Student: How does a small protein grip a site that mixes exposed strand backbone, which needs hydrogen-bond partners, with greasy side chains and charged loops? The target is a SpoVT-AbrB domain-containing protein from Candidatus Saccharibacteria.

Its sequence: MTFHKHIQLMGTVTVGPKGQVVIPVEVREGMGITPGDKLIALYFDEKKSVAFITEQQAQEYVEKMGDQFTAMKQTLRRAGK

The starting minibinder: SLIELLYRLLDLIQELEKASEEEKPEIEKEIEKVMDEIAEQAKKDNISIPLIFPMNGQLWAMYIRPKNQ

A model of the two together, with the target as the first chain:
Amino acid sequence: MTFHKHIQLMGTVTVGPKGQVVIPVEVREGMGITPGDKLIALYFDEKKSVAFITEQQAQEYVEKMGDQFTAMKQTLRRAGK
Amino acid sequence: SLIELLYRLLDLIQELEKASEEEKPEIEKEIEKVMDEIAEQAKKDNISIPLIFPMNGQLWAMYIRPKNQ
């Protein structure tokens, strides 16, 4: 895996005792997130992988994908904005 | 879509893990192509994505950023 100008490999992450991971500081700064902010986790089950996006990005993305994300839109509504 | 491209990338990473040395160059080329597509789509969508994925028995983080951040 090599660096791309807009895609960076950040190294390995360690899962803590309560299932927590530390989002690297460069990522937190780039996304503009601070303690207490909410992220939406997108789980890729067959790939055992997870992506995180902000609530605003999730809402915008679901709107672009239309009906394909009907279940996700309902999940976002139940979880709040 | 960006989600479909991420799925494709993750699929290619799994293929690379299983690949013989003869197969790796072609898979790596396809990975580079998909990474270019992801970067373009992320710029269009103005979205930054940390992605956590398993590779070679370890858990890795990758950061996808839009243009001009």
């Amino acid at each position: 895996m090599t660096f791309h100008k807009h895609i960076q490999l950040m190294g390995t992450v360690t899962v803590g005792p309560k299932g927590q991971v530390v989002i690297p500081v460069e990522v937190r700064e780039g996304m503009g997130i601070t303690p207490g902010d909410k992220l939406i986790a997108l789980y890729f089950d067959e790939k055992k992988s997870v992506a995180f996006i902000t609530e605003q990005q999730a809402q915008e993305y679901v709107e672009k994908m239309g009906d394909q994300f009907t279940a996700m839109k309902q999940t976002l509504r139940r979880a709040g904005k | 879509s960006l989600i479909e491209l991420l799925y494709r990338l993750l699929d290619l990473i799994q293929e690379l893990e299983k690949a013989s040395e003869e197969e790796k160059p072609e898979i790596e080329k396809e990975i580079e192509k998909v990474m270019d597509e992801i970067a373009e789509q992320a710029k269009k969508d103005n979205i930054s994505i940390p992605l956590i994925f398993p590779m070679n028995g370890q858990l890795w983080a990758m950061y996808i950023r839009p243009k001009n951040q």

Tutor: The binder pairs two strands with the target's backbone and rests two helices against nearby side chains. Every structure here, and every gain, loss or tie, is computed rather than measured. Each round makes one substitution in the working design, the best binder so far, and only improvements carry forward.

Student: Binder K43, in the second helix, has no lasting contact with the target. Does K43E make the association less stable?

Tutor: No, it is predicted to become more stable, so E43 is kept. The glutamate has no lasting contact either. Elsewhere, binder Y7 gains a hydrogen bond to the backbone of target D45, binder L51 meets target F44, and the backbone of binder P66 bonds to target H6. The charge reversal may act indirectly, but no contact at position 43 explains the gain.

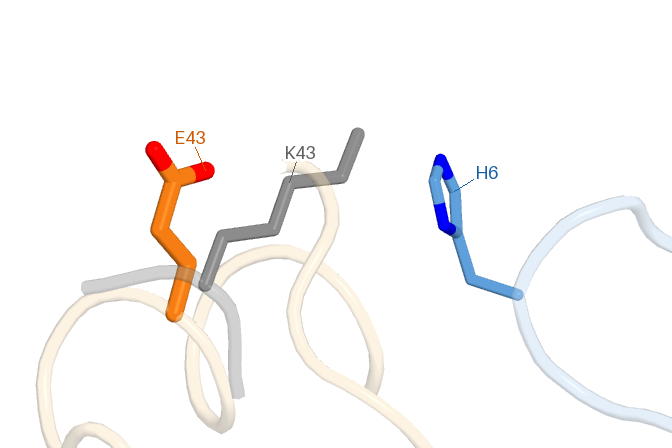
K43E near target H6, with the old side chain gray, the new one orange and target residues blue. Throughout, dashed lines are the polar contacts of just the one model drawn; the text goes by what most predictions agree on, which may be fewer bonds.

Student: Binder N46, in a loop, grazes target E60. Is N46Y likely to hurt the interaction?

Tutor: Yes, the prediction is that it hurts, and N46 stays. The tyrosine finds no steady partner, while binder Y7 and L51 lose their contacts with target D45 and F44. Perhaps the bulky ring disturbs the loop with nothing to compensate.

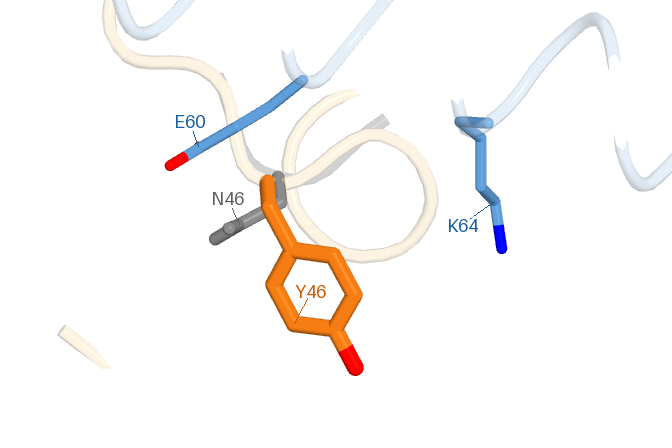
N46Y with target E60 and K64.

Student: In the same loop, binder S48 brushes target M31, F52, I53 and Q57. Should I expect S48K to boost binding?

Tutor: Yes, a boost is predicted, and K48 joins the working design. It hydrogen-bonds to the backbone of target G30, lies against target M31, and bonds through its own backbone to target Q57. Lysine plausibly suits this spot because its carbon chain can cover methionine while its amine reaches a carbonyl. Binder R65 also gains a hydrogen bond to target Q8, though binder K67 stops packing against target H6.

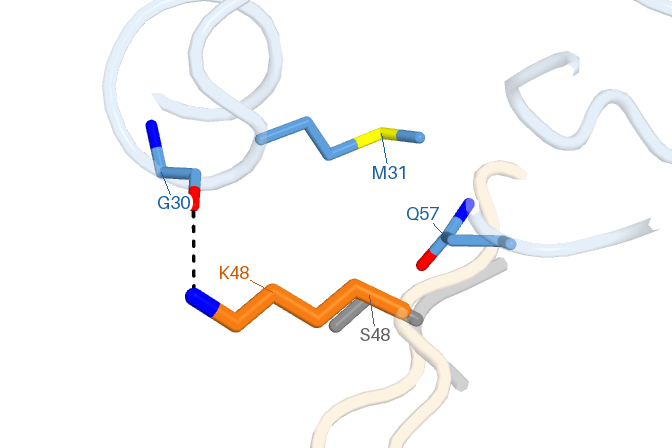
S48K with target G30, M31 and Q57.

Student: Binder P50, in the first strand, touches target V27, M31 and F52 and shares a backbone hydrogen bond with that phenylalanine. Is P50L worth it?

Tutor: Probably, yes. A large gain in binding is predicted, and L50 is kept. Leucine retains the backbone bond and the packing with target V27 and F52, and trades target M31 for I23. It likely fills this hydrophobic patch better, and it generally suits a strand better than proline does. Other contacts shift too: binder M62 and Y63 pick up target L9 and G30, while binder I49 and L51 let go of target I53 and F44.

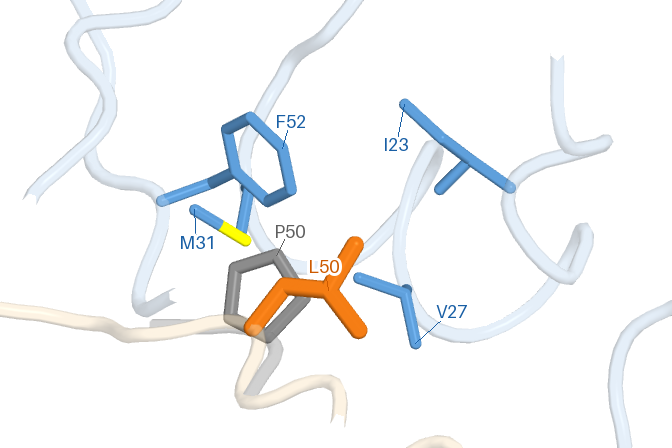
P50L with target I23, V27, M31 and F52.

Student: Binder M62, in the second strand, rests on target I7 and L9. What verdict would you give M62L?

Tutor: Neutral; predicted binding is flat, so M62 stays. Leucine touches the same pair, suggesting that either hydrophobic side chain serves.

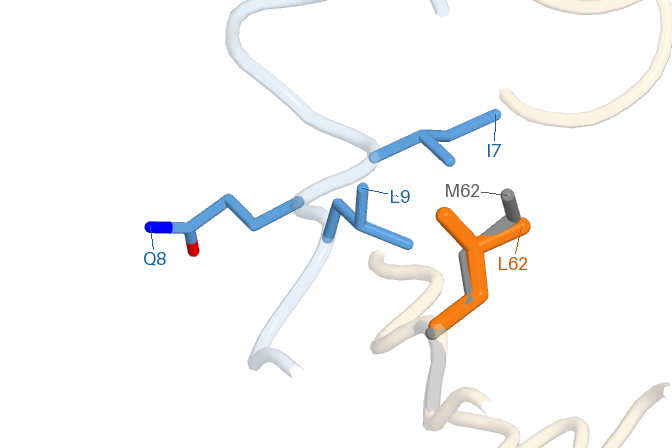
M62L with target I7, Q8 and L9.

Student: Binder M35, in the second helix, lies against target H4 and I7. Does M35N destabilize the association?

Tutor: No, computed stability is about the same, and M35 remains. Asparagine keeps both contacts and adds target F3, so this spot apparently tolerates a polar group.

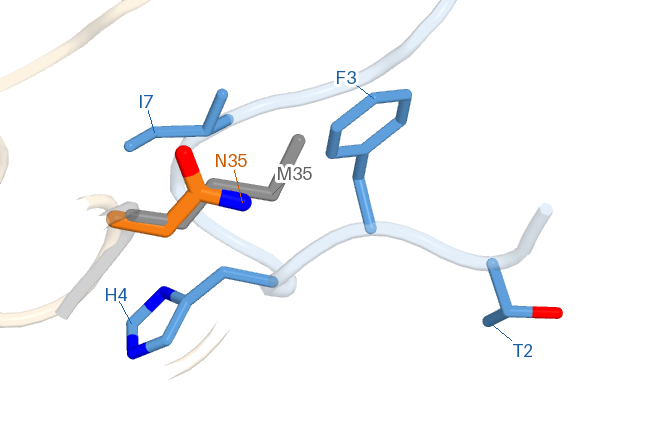
M35N with target T2, F3, H4 and I7.

Student: Binder D11, in the first helix, forms a salt bridge with target K47. Is D11E likely to hurt?

Tutor: No, the modelled interaction holds level, and D11 stays. The longer glutamate touches target K47 without the salt bridge, which suggests that this charge pair contributes little.

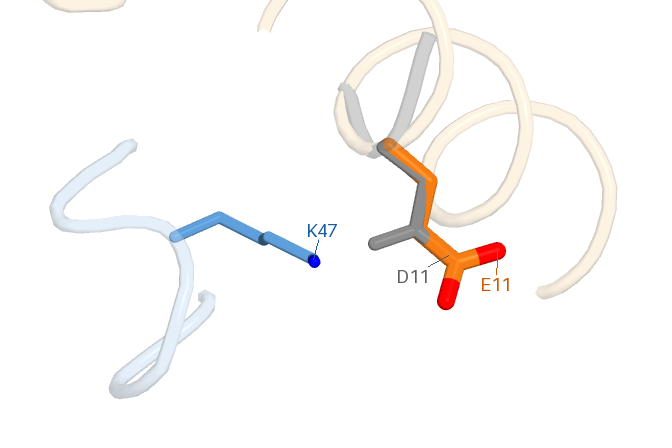
D11E with target K47.

Student: Binder Q69, at the end of the chain, only skims target H6. Should I expect a boost from Q69E?

Tutor: No, expect no change, so Q69 remains. Glutamate also just skims that histidine, probably too loosely for its charge to matter.

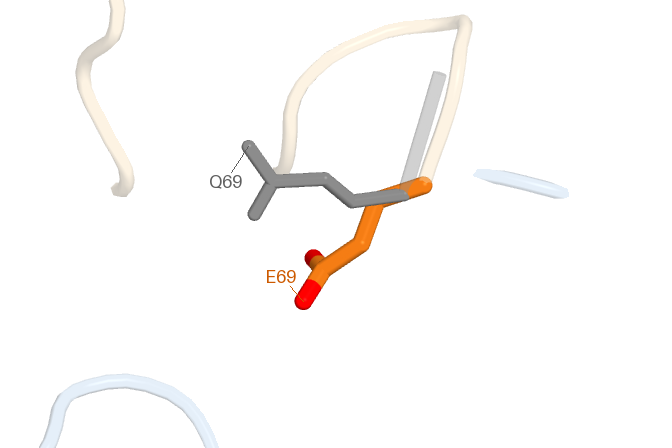
Q69E, with no target residue near enough to be drawn.

Student: Back to binder M35 and its contacts with target H4 and I7. Is M35L worthwhile?

Tutor: Not for binding; no change is expected, and it is set aside. Leucine covers the same two residues, seemingly an even exchange of nonpolar surface.

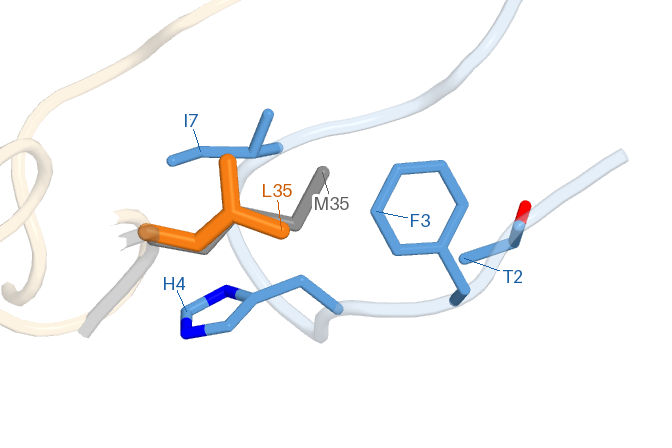
M35L with target T2, F3, H4 and I7.

Student: Binder R65, just past the second strand, hydrogen-bonds to target Q8 and the backbone of target K5. It also leans on target H6 and pairs with its backbone. What is the verdict on R65K?

Tutor: Neutral; computed binding is level, and R65 stays. Lysine keeps both interactions with target H6 but drops the other two bonds. Those may be worth little because water competes for the same groups.

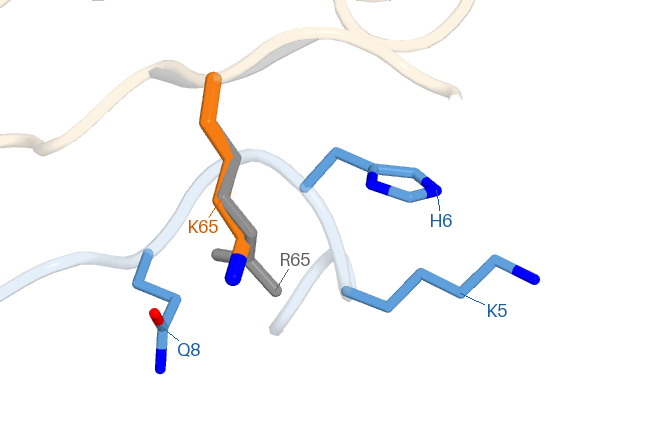
R65K with target K5, H6 and Q8.

Student: Binder E28, in the second helix, has no persistent target contact. Does E28Q make the complex less stable?

Tutor: No, predicted stability hardly moves, and E28 remains. Glutamine brushes target M1 and T2, presumably too lightly to count.

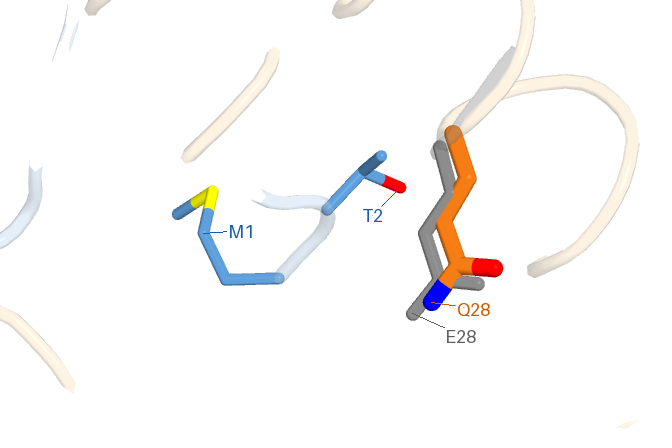
E28Q with target M1 and T2.

Student: Binder I52, in the first strand, sits against target V13 and F52 and pairs with the backbone of target V50. Would I52H harm the interaction?

Tutor: No, it is predicted to stay much the same, so I52 is retained. Histidine preserves those contacts and reaches target V21 as well. The extra packing may be offset by the cost of placing a polar ring among hydrophobic residues.

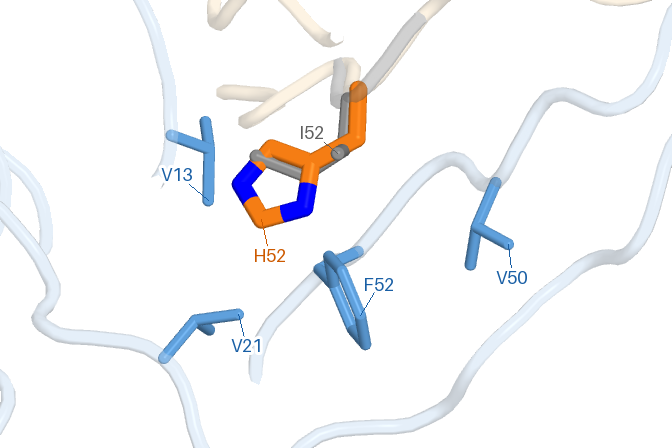
I52H with target V13, V21, V50 and F52.

Student: Binder I64, in the second strand, contacts target I7. Should I64L boost binding?

Tutor: No, expect no change; I64 stays. Leucine meets the same residue, so the branching of the side chain seems unimportant here.

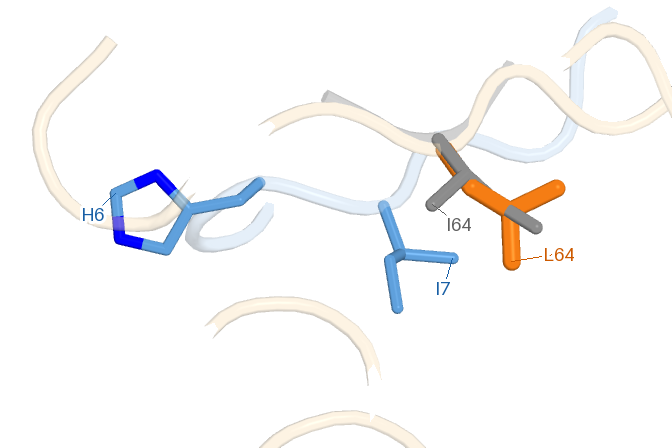
I64L with target H6 and I7.

Student: Binder Q14, in the first helix, hydrogen-bonds to target K47. I'm thinking about Q14E. Worth it?

Tutor: Not for binding, where no change is predicted, so Q14 remains. Glutamate packs against that lysine and forms a salt bridge with it. The attraction may only repay the cost of stripping water from the charges.

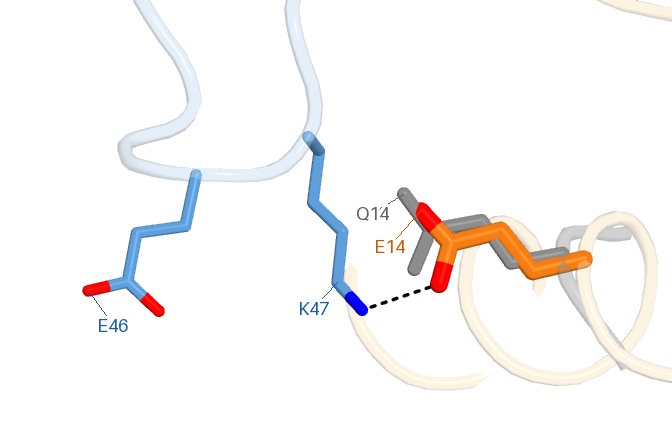
Q14E with target E46 and K47.

Student: Binder L59, in the second strand, touches target V13 and shares a backbone hydrogen bond with it. How do you judge L59P?

Tutor: Neutral; modelled binding is flat, and L59 stays. Both contacts survive. Proline has no amide hydrogen to donate, but its carbonyl can still accept a bond, which may be why this strand position tolerates it.

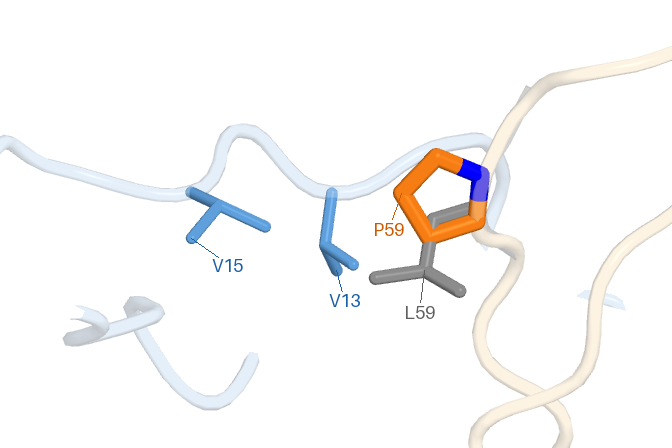
L59P with target V13 and V15.

Student: Binder M35 still rests on target H4 and I7. Does M35T make the association less stable?

Tutor: No, computed stability is similar, and methionine keeps its place. Threonine holds target I7 and exchanges target H4 for F3. With asparagine and leucine also tying, this position appears undemanding about size and polarity.

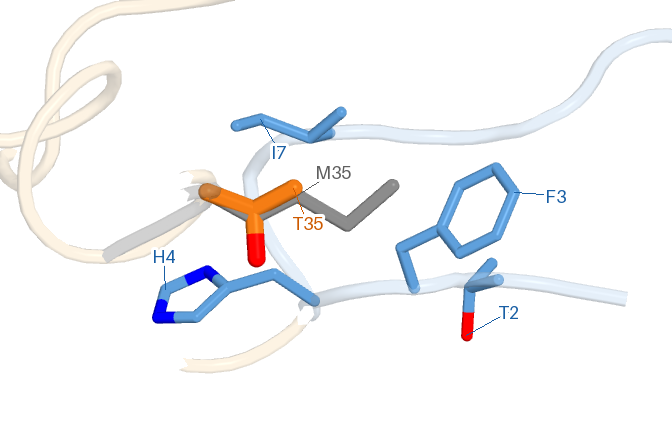
M35T with target T2, F3, H4 and I7.

Student: Binder I47, in the loop before the first strand, lightly touches target I53, Q57 and Y61. Is I47V likely to hurt?

Tutor: No, the predicted interaction is about the same, and I47 stays. The smaller valine settles against target Q57, so isoleucine's extra carbon probably adds little.

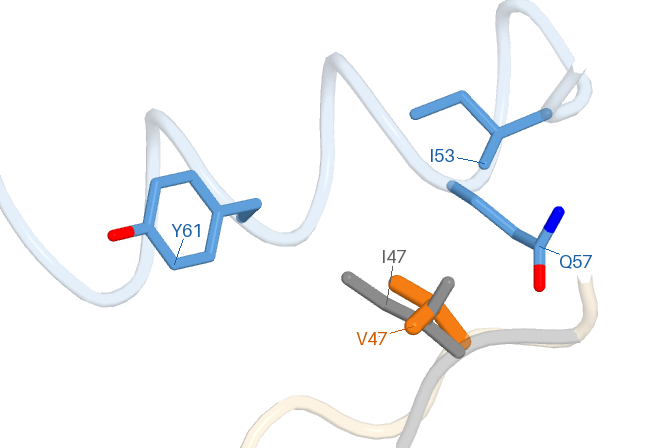
I47V with target I53, Q57 and Y61.

Student: Which design comes out best overall?

Tutor: The one carrying K43E, S48K and P50L. It is predicted to bind far better than the start, with a confidently modelled interface.

Its sequence: SLIELLYRLLDLIQELEKASEEEKPEIEKEIEKVMDEIAEQAEKDNIKILLIFPMNGQLWAMYIRPKNQ

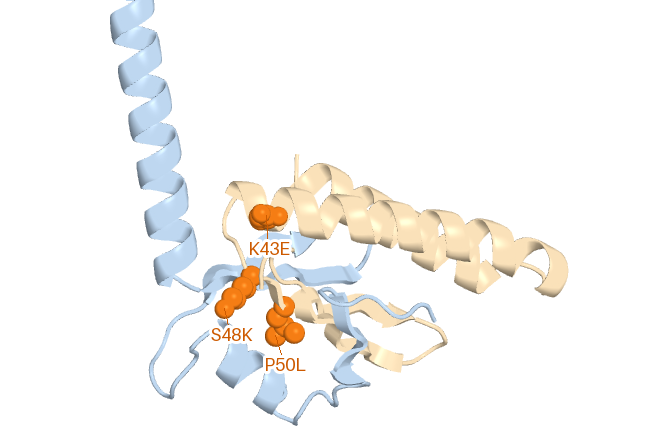
The final complex, with the target pale blue, the binder pale orange and the side chains changed by K43E, S48K and P50L as orange spheres.

Student: What does this target want from a binder?

Tutor: The predictions favor paired strands backed by hydrophobic packing. Binder L50 and I52 pair with the backbone of target F52 and V50, while binder L59, A61, Y63 and R65 pair along the target stretch from H6 to V13. Binder I3, L6, Y7 and L10 cover target F44, though no substitution tests them.

The strongest preference is for leucine over proline at binder position 50, facing target I23, V27 and F52. Also favored are lysine at binder 48, long enough to span target M31 and bond to the backbone of target G30, and glutamate over lysine at binder 43, for reasons the contacts leave open.

Conservative hydrophobic swaps beside target I7 and adjusted salt bridges to target K47 bring no predicted benefit, so an added contact is not necessarily an improvement. The substitution to avoid is tyrosine at binder 46, where the predictions favor the smaller asparagine.